# Mutating an antibody against an N-acetyltransferase domain-containing protein

One lysine of the target, an N-acetyltransferase domain-containing protein, is held by both antibody chains at once: heavy-chain side chains lie against it, while the light chain offers an opposite charge. Every structure and change in binding described here is calculated, not measured.

Target sequence: MKTYEFKHNIPTLEEYKYLCDSVGWSNYMNFEVAETSLKNSIHCITVKDNEQIIGMGRIVGDGSIYFYIQDIVVHPEYQKHGIGKEIMHRLVAYLHENAPDKAFVGLFASQDKESFYEKFDFKDYSPNMTGMFTVISK

Starting antibody variable domains: VH: EVQLQESGPSLVKPSQTLSLTCSVTGDSGYEGLWNWIRKFPGNKLEYMGYITRGGITGYNPSLESRISITRDTSKNQYYLQLNSVTTEDTATYFCARFDFEDNNLYWGQGTTLTVSS VL: QAVVTQESALTTSPGETVTLTCRSSTGAVADEYDVNWVQEKPDHLFTGLIGGTSKRVPGVPARFSGSLIGDKAALTITGAQTEDEAIYFCALETDSLTVFGGGTKLTVL

Predicted structure:
């Protein structure tokens, strides 16, 4: 039987880079500020197979009113083993135990992942509300 | 300990609406994904659909025109409705709760429903 | 929708190792699905064995294991026992839908 180790901690910078590389995110991430970003997480789950990081997920926000689920990633070789569901389960459990009443919890779903997040009661509010974003370029 | 009990009529006539209830006891959390599954004569299983605790549903495309899954959170009950039934809908119907921690479905005992004139 | 195929019947003996397989008509199981295995005993007693393709459900005997073999999912019973005589279904799960196989009747003689 294979049992992955789920922990309440942040990944090291090298672990974070490794996961981002594995899913093709590295060209979009500013790794110069990543240590500070990870340290400011409200909650973070890492997943390891022995000593090798294979997945993560985290919550960012102000700890009171606004929470966002970010960096849900499972290394491609470990996908389809229920790890993503368990990461989400743990993040949602944290929110139900620790977030104040009426806390807003948001996320952006990748293409074709809406049903995955809907099972955790995340609702698409389009067209009444539309998610919008921009990327700062310097 | 979570327990599931299906209830409803054992006989329905063709063209009518099948209506079943899943009564849940021992569940006090925010968690739960509630599923309906049926087993036909001849041992074939068909996944019918789900409802979340918050009311979000997903249905098997083959049933989407006829199925409705709803809930009453104050009674901790989940309901299956299947419209315009035929003899092909004769089956044993199960509710099942998906547990995210165990990554497993926990099944009720099932209730047999016959569609016959 | 995918057609999910299992052996219709297998026979084994106490102490033997037996492997049940589960194949999807749409391609390799590992590419599209989380795999679950469930055991049915009389009367309509369904017990989950494996979730997330390889994770044993708490309380399930260690002789049961789930794996991927080539483009199929597999349930292996290492050292079959007489009480393992049952029907075994695989369930292939996507984000939106679950599709069951036809079930394998396992006889232990």
């Amino acid at each position: 039987m294979k049992t992955y180790e789920f922990k309440h901690n942040i990944p090291t910078l090298e672990e974070y880079k490794y996961l981002c590389d594995s899913v093709g995110w590295s060209n979009y991430m500013n790794f110069e500020v990543a240590e500070t970003s990870l340290k400011n997480s409200i909650h973070c789950i890492t997943v390891k197979d022995n000593e090798q990081i294979i997945g993560m997920g985290r919550i960012v926000g102000d700890g009171s009113i606004y929470f966002y689920i970010q960096d849900i990633v499972v290394h491609p070789e470990y996908q389809k083993h229920g790890i993503g569901k368990e990461i989400m389960h743990r993040l949602v459990a944290y929110l139900h135990e620790n977030a104040p009443d009426k806390a807003f919890v948001g996320l952006f779903a990748s293409q074709d992942k809406e049903s995955f997040y809907e099972k955790f009661d995340f609702k698409d509010y389009s067209p009444n509300m539309t998610g919008m974003f921009t990327v700062i370029s310097k | 300990e979570v327990q599931l009990q299906e209830s409803g009529p054992s006989l329905v006539k063709p063209s009518q609406t099948l209506s079943l209830t899943c009564s849940v006891t021992g569940d006090s959390g925010y968690e739960g994904l509630w599923n309906w599954i049926r087993k036909f004569p001849g041992n074939k299983l068909e996944y019918m659909g789900y409802i979340t605790r918050g009311g979000i549903t997903g249905y098997n495309p083959s049933l989407e025109s006829r199925i409705s899954i709803t809930r009453d959170t104050s009674k901790n009950q989940y309901y299956l409705q299947l419209n315009s039934v035929t003899t092909e809908d004769t089956a044993t119907y199960f509710c099942a709760r998906f547990d995210f921690e165990d990554n497993n479905l926990y099944w009720g005992q099932g209730t047999t429903l016959t569609v016959s004139s | 929708q995918a057609v999910v195929t299992q052996e219709s019947a297998l026979t084994t003996s106490p102490g033997e190792t037996v492997t049940l397989t589960c194949r999807s008509s749409t391609g390799a199981v590992a590419d599209e699905y989380d795999v679950n295995w469930v055991q049915e005993k009389p009367d309509h007693l369904f017990t989950g064995l494996i979730g997330g393709t390889s994770k044993r459900v708490p309380g399930v005997p260690a002789r049961f294991s789930g794996s991927l073999i080539g483009d199929k999912a597999a349930l292996t019973i290492t050292g079959a026992q007489t009480e393992d005589e049952a029907i075994y279904f695989c369930a292939l799960e996507t984000d939106s839908l679950t599709v069951f196989g036809g079930g394998t009747k396992l006889t232990v003689l």

Numbering runs sequentially along each chain. Antibody residues are labelled heavy or light, and all others belong to the target.

That lysine is K119, flanked by heavy L33, Y50 and T52 and paired with light E93. Each mutant is compared with the parent sequence, the best design up to that point.

## Heavy F100N and light D95E

This pair is predicted to destabilize the complex severely. In the parent, heavy F100 in CDR-H3 rests against H89 and F120, while light D95 in CDR-L3 forms a salt bridge with K113, touches S115 and F116, and hydrogen-bonds to K119 through the backbone. Losing the ring or lengthening the acid could each be costly, but the mutant cannot be placed reliably.

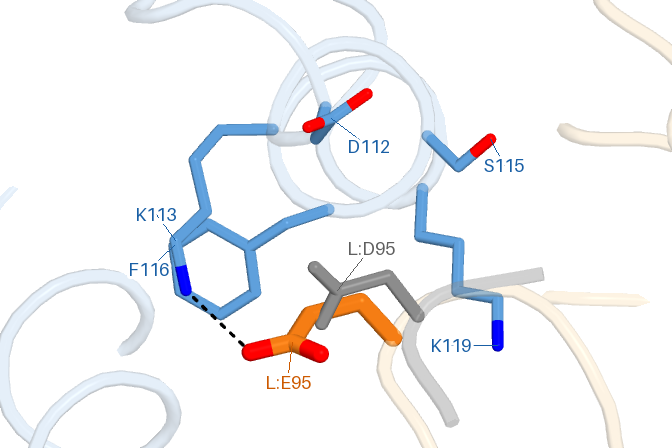
Light D95E, old side chain in gray and new in orange, with target D112, K113, S115, F116 and K119 in blue. In every panel, a dashed line is a polar contact in that particular model; the description keeps to bonds found in a majority of the models.

## Heavy Y30P

Heavy Y30P is expected to reduce affinity. The CDR-H1 tyrosine lies against A93 and H96 on a target helix, whereas proline makes no lasting contact, probably for lack of reach. Light K55 also loses its salt bridge with E86.

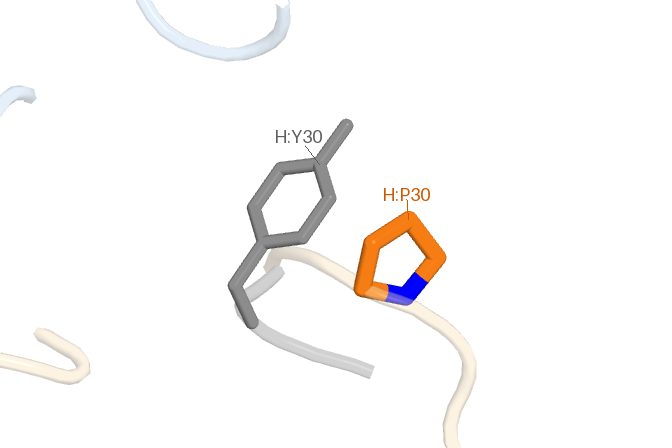
Heavy Y30P, with the old binder overlaid on the new pose and no target residue close enough to draw.

## Heavy Y30W and light G52T

Together these mutations are expected to hurt. Tryptophan fails to keep the tyrosine's contacts with A93 and H96, so an aromatic ring alone seems insufficient. In CDR-L2, threonine presses on H81 and G82, which glycine only grazes, but hydrogen bonds from heavy N103 to K85 and light T53 to the K80 backbone disappear. Either mutation could be responsible.

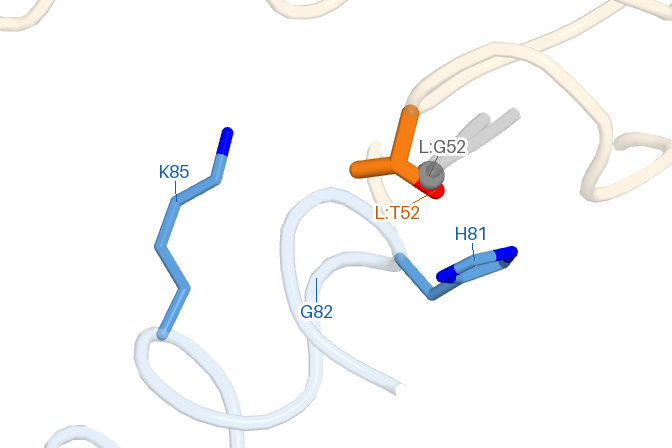
Light G52T with target H81, G82 and K85.

## Heavy R53K and light R56I

A large drop in affinity is predicted for this mutant, which has no dependable pose. Heavy R53 in CDR-H2 only skims D121, and light R56 in CDR-L2 leans on M1. Lysine preserves a charge and isoleucine removes one, but such modest contacts do not explain the size of the loss.

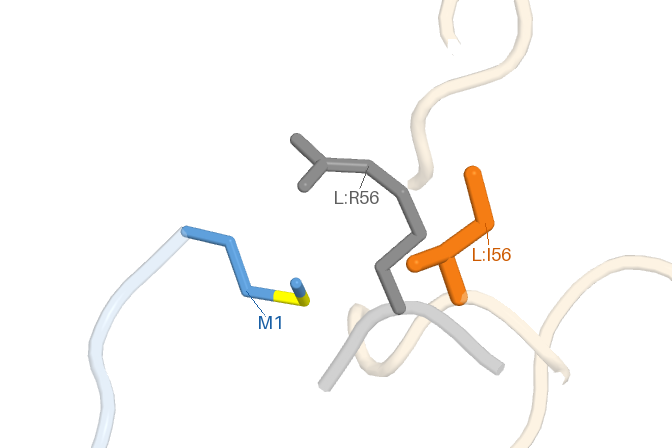
Light R56I with target M1.

## Light A30L

Light A30L is expected to leave affinity about unchanged. This CDR-L1 position goes from brushing K80 to making a backbone hydrogen bond with it, while the light K55 bridge to E86 is lost. The larger side chain finds no packing of its own, and the parent stays.

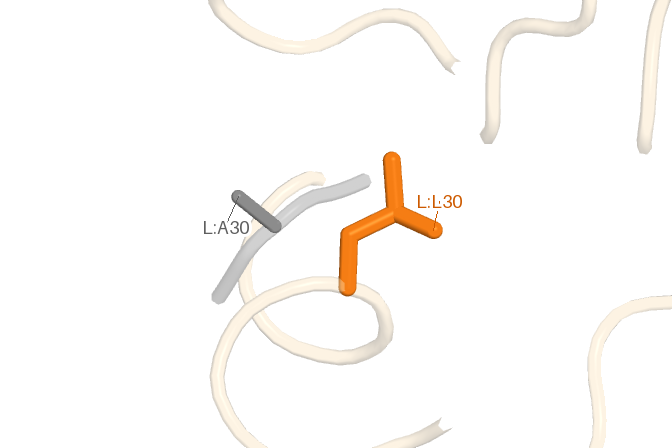
Light A30L, with the old binder overlaid on the new pose and no target residue near enough to show.

## Heavy N103D

Heavy N103D is expected neither to help nor to hurt, and is not kept. In CDR-H3, a hydrogen bond to K85 becomes a salt bridge; heavy F98 also meets K85, and light R56 leaves M1. Light D34 and E93 already pair with this lysine, so another acid may add little.

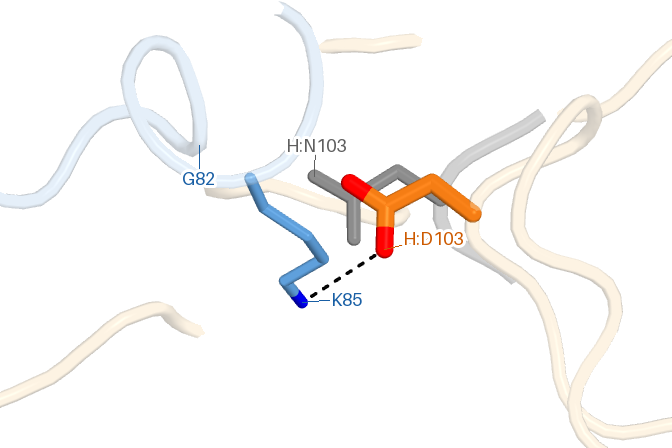
Heavy N103D with target G82 and K85.

## Light D34K and light G52A

This combination is predicted to destabilize the complex greatly, leaving its arrangement uncertain. Light D34 in CDR-L1 touches K80 and bridges to K85, so a lysine here would face positive charges. Repulsion is a plausible cause, although the methyl group added at light 52, near K80, H81 and G82, may contribute.

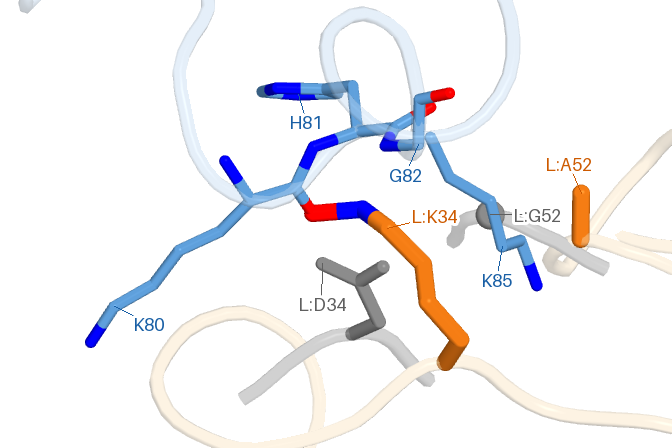
Light D34K and G52A with target K80, H81, G82 and K85.

## Light E93S and light D95L

Replacing both CDR-L3 acids is expected to hurt badly. Light E93 pairs with K85 and K119, and light D95 with K113; neither serine nor leucine can form a salt bridge. No trustworthy pose emerges, but the result suggests that this lysine-rich surface needs negative charge opposite it.

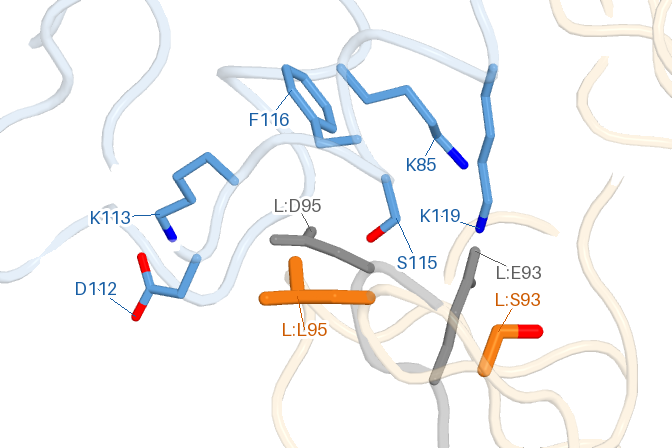
Light E93S and D95L with target K85, D112, K113, S115, F116 and K119.

## Light Y33H and light R56L

These mutations are expected to reduce affinity sharply. In the parent, light Y33 in CDR-L1 scarcely reaches K80, and light R56 rests on M1. This is another mutant with an aliphatic residue at light 56 and no reliable pose. The arginine may matter beyond its visible contact, though it is not changed alone.

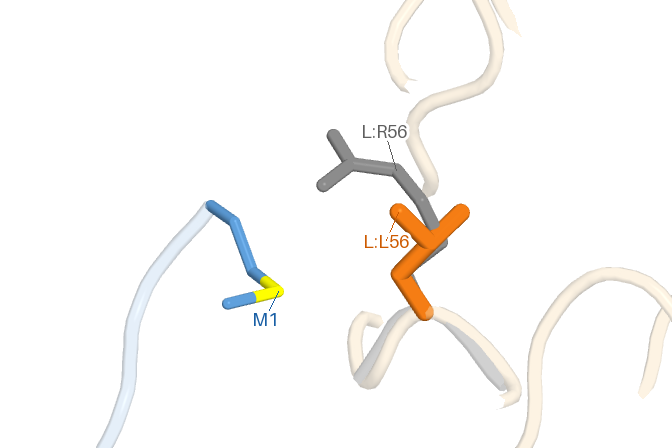
Light R56L with target M1, the mutant overlaid on the earlier design's pose.

## Light Y33A

Little change in stability is predicted for light Y33A. Alanine grazes K80 just as tyrosine does, so the ring appears dispensable. Light S96 gains a backbone hydrogen bond to K119, while light K55, R56 and E93 let go of E86, M1 and K119, respectively. The parent is retained.

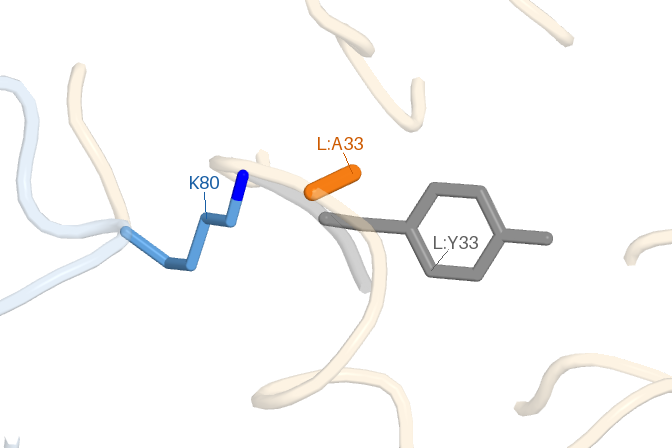
Light Y33A with target K80.

## Heavy I56D and heavy F100D

Introducing these aspartates is predicted to destabilize the complex strongly, and no convincing pose remains. Heavy I56 in CDR-H2 lies across E118, D121 and K123, where an acid would probably be repelled by the target's own. At heavy 100, a small charged group replaces the ring against H89 and F120. Their separate costs are unknown.

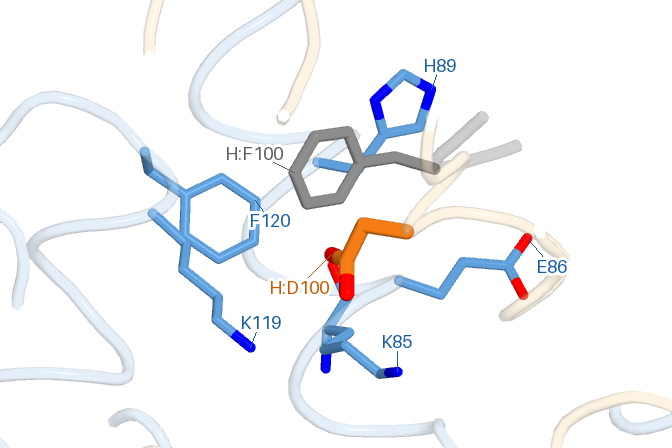
Heavy F100D with target K85, E86, H89, K119 and F120, the mutant overlaid on the earlier design's pose.

## Light G52P

Light G52P is expected to have little effect on affinity and is set aside. Proline settles against H81 and G82, and heavy E101 gains a hydrogen bond to H89, but light K55 loses E86 and light D95 loses S115. Since a side chain fits here, added bulk alone probably does not explain the earlier losses involving this glycine.

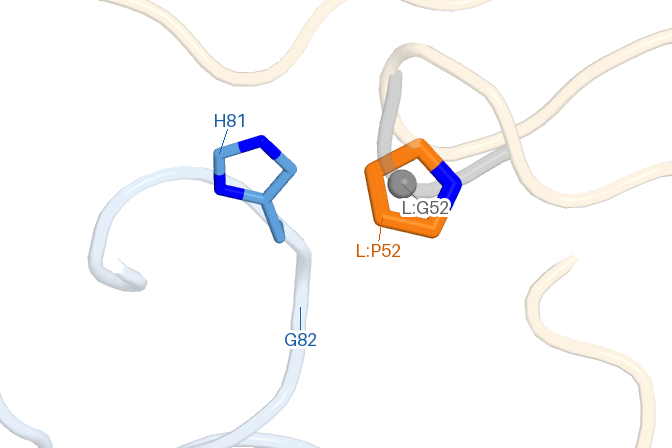
Light G52P with target H81 and G82.

## Heavy G58R

Heavy G58R is predicted to stabilize the complex. Glycine at this CDR-H2 position makes no persistent contact, whereas arginine reaches S115 and forms a salt bridge with E118. Its length and charge seem well suited to an acid that lacked a salt-bridge partner on the antibody. Heavy Y30 also gains V92, and heavy F98 and F100 meet K85, although light K55 and D95 lose E86 and S115. This mutant becomes the parent sequence.

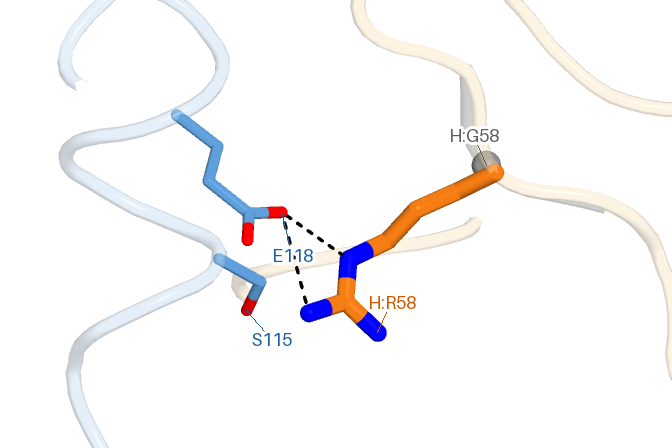
Heavy G58R with target S115 and E118.

## Heavy E31I and light D31T

This pair is expected to enhance affinity. In the current parent, heavy E31 in CDR-H1 hydrogen-bonds to H89 and touches V92. Isoleucine gives up the hydrogen bond but covers H89, V92, A93, H96 and F120, partly taking over from heavy Y30. Light 31 only brushes K80 before and after, and the light K55 bridge to E86 returns. Nonpolar packing is the likelier source of the gain, though neither mutation is tested alone. Both are carried forward.

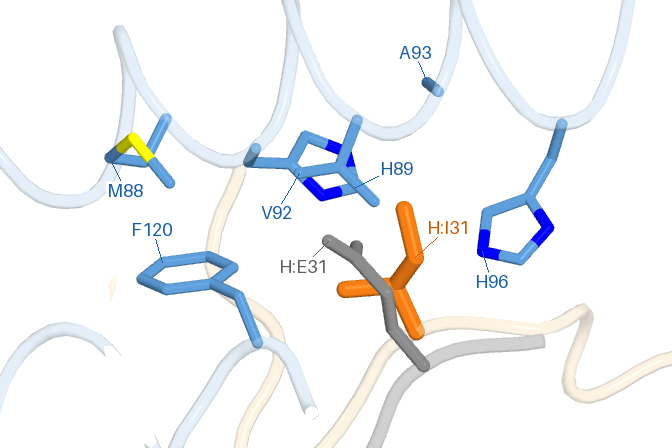
Heavy E31I with target M88, H89, V92, A93, H96 and F120.

## Heavy E101P and light S96W

Affinity is expected to fall with these mutations. Heavy E101 in CDR-H3 now bridges to R90, and proline trades that for contact with H89. In CDR-L3, tryptophan lies against S115, which serine hardly touches. The new packing may not repay the lost charge pair, or proline may strain the loop.

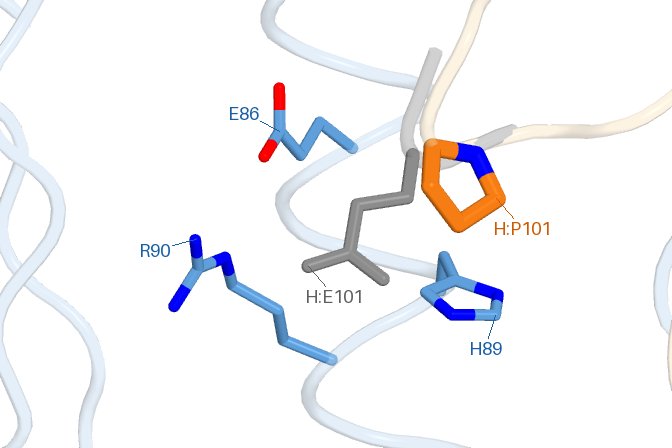
Heavy E101P with target E86, H89 and R90.

## Heavy Y50M and heavy F100D

Removing both rings is expected to hurt greatly, and the mutant has no credible pose. Heavy Y50 in CDR-H2 supports K119, while heavy F100 now nestles among K85, H89, K119 and F120. Methionine and aspartate cannot offer the same flat surfaces. Every mutant lacking heavy F100 fares very poorly, which suggests it matters, although each carries another mutation.

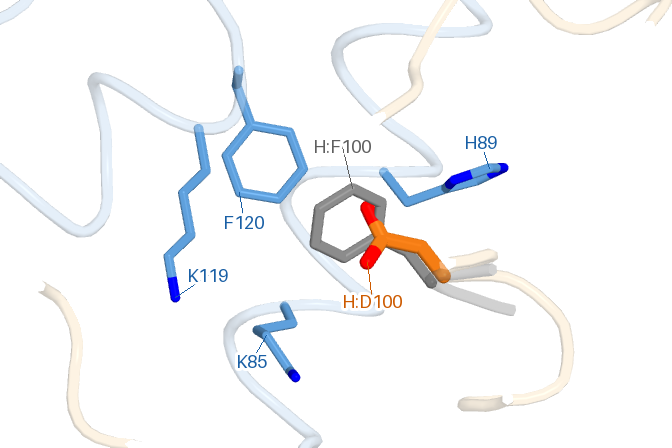
Heavy F100D with target K85, H89, K119 and F120.

## Heavy R53Y and light D34E

These mutations are predicted to stabilize the complex, and both are kept. Tyrosine at heavy 53 skims D121 as arginine does. Glutamate at light 34 preserves the K80 contact, the K85 salt bridge and a hydrogen bond to the G82 backbone, but drops one to the H81 backbone. The contacts reveal no clear reason for the gain.

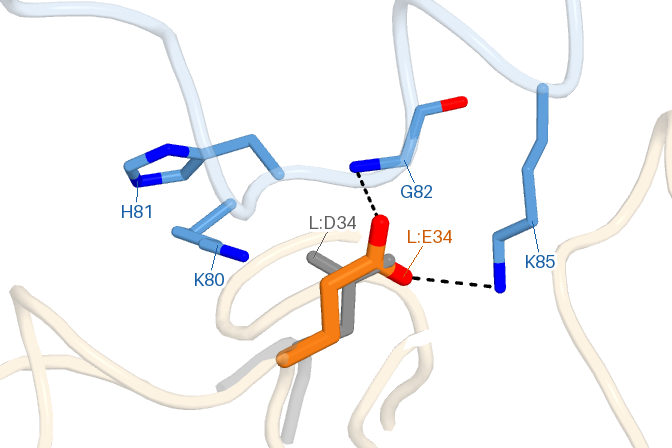
Light D34E with target K80, H81, G82 and K85.

## The resulting design

The best design combines heavy E31I, R53Y and G58R with light D31T and D34E. It is predicted to bind much more strongly than the starting antibody, with a confidently modelled interface.

Final sequence: VH: EVQLQESGPSLVKPSQTLSLTCSVTGDSGYIGLWNWIRKFPGNKLEYMGYITYGGITRYNPSLESRISITRDTSKNQYYLQLNSVTTEDTATYFCARFDFEDNNLYWGQGTTLTVSS VL: QAVVTQESALTTSPGETVTLTCRSSTGAVATEYEVNWVQEKPDHLFTGLIGGTSKRVPGVPARFSGSLIGDKAALTITGAQTEDEAIYFCALETDSLTVFGGGTKLTVL

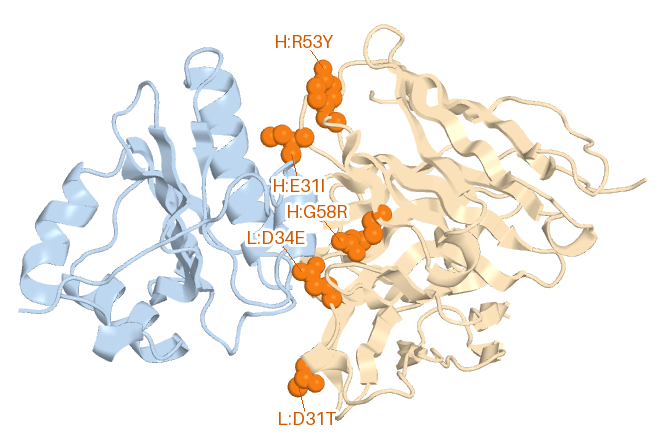
The final complex, target in pale blue and antibody in pale orange, with mutated side chains as orange spheres.

## What this target wants from a binder

The predictions favor acids facing the target's lysines: light E34 at K85, light E93 between K85 and K119, and light D95 at K113. At E118 they favor a long positive side chain, heavy R58, alongside nonpolar heavy I56. Heavy T52 and G54 supply hydrogen bonds to D121 throughout the starting and final designs.

They also favor nonpolar cover for the helix bearing H89, V92, A93 and H96, supplied by heavy I31 and Y30, and aromatic rings at heavy 50 and 100 around K119 and F120.

The models argue against proline at heavy 30 and, less directly because the evidence comes from paired mutations, against stripping the light-chain acids that bridge to lysines, reversing the charge at light 34, making heavy 100 small and polar, or making light 56 aliphatic. Another acid at heavy 103 and the single changes tried at light 30, 33 and 52 bring no predicted benefit.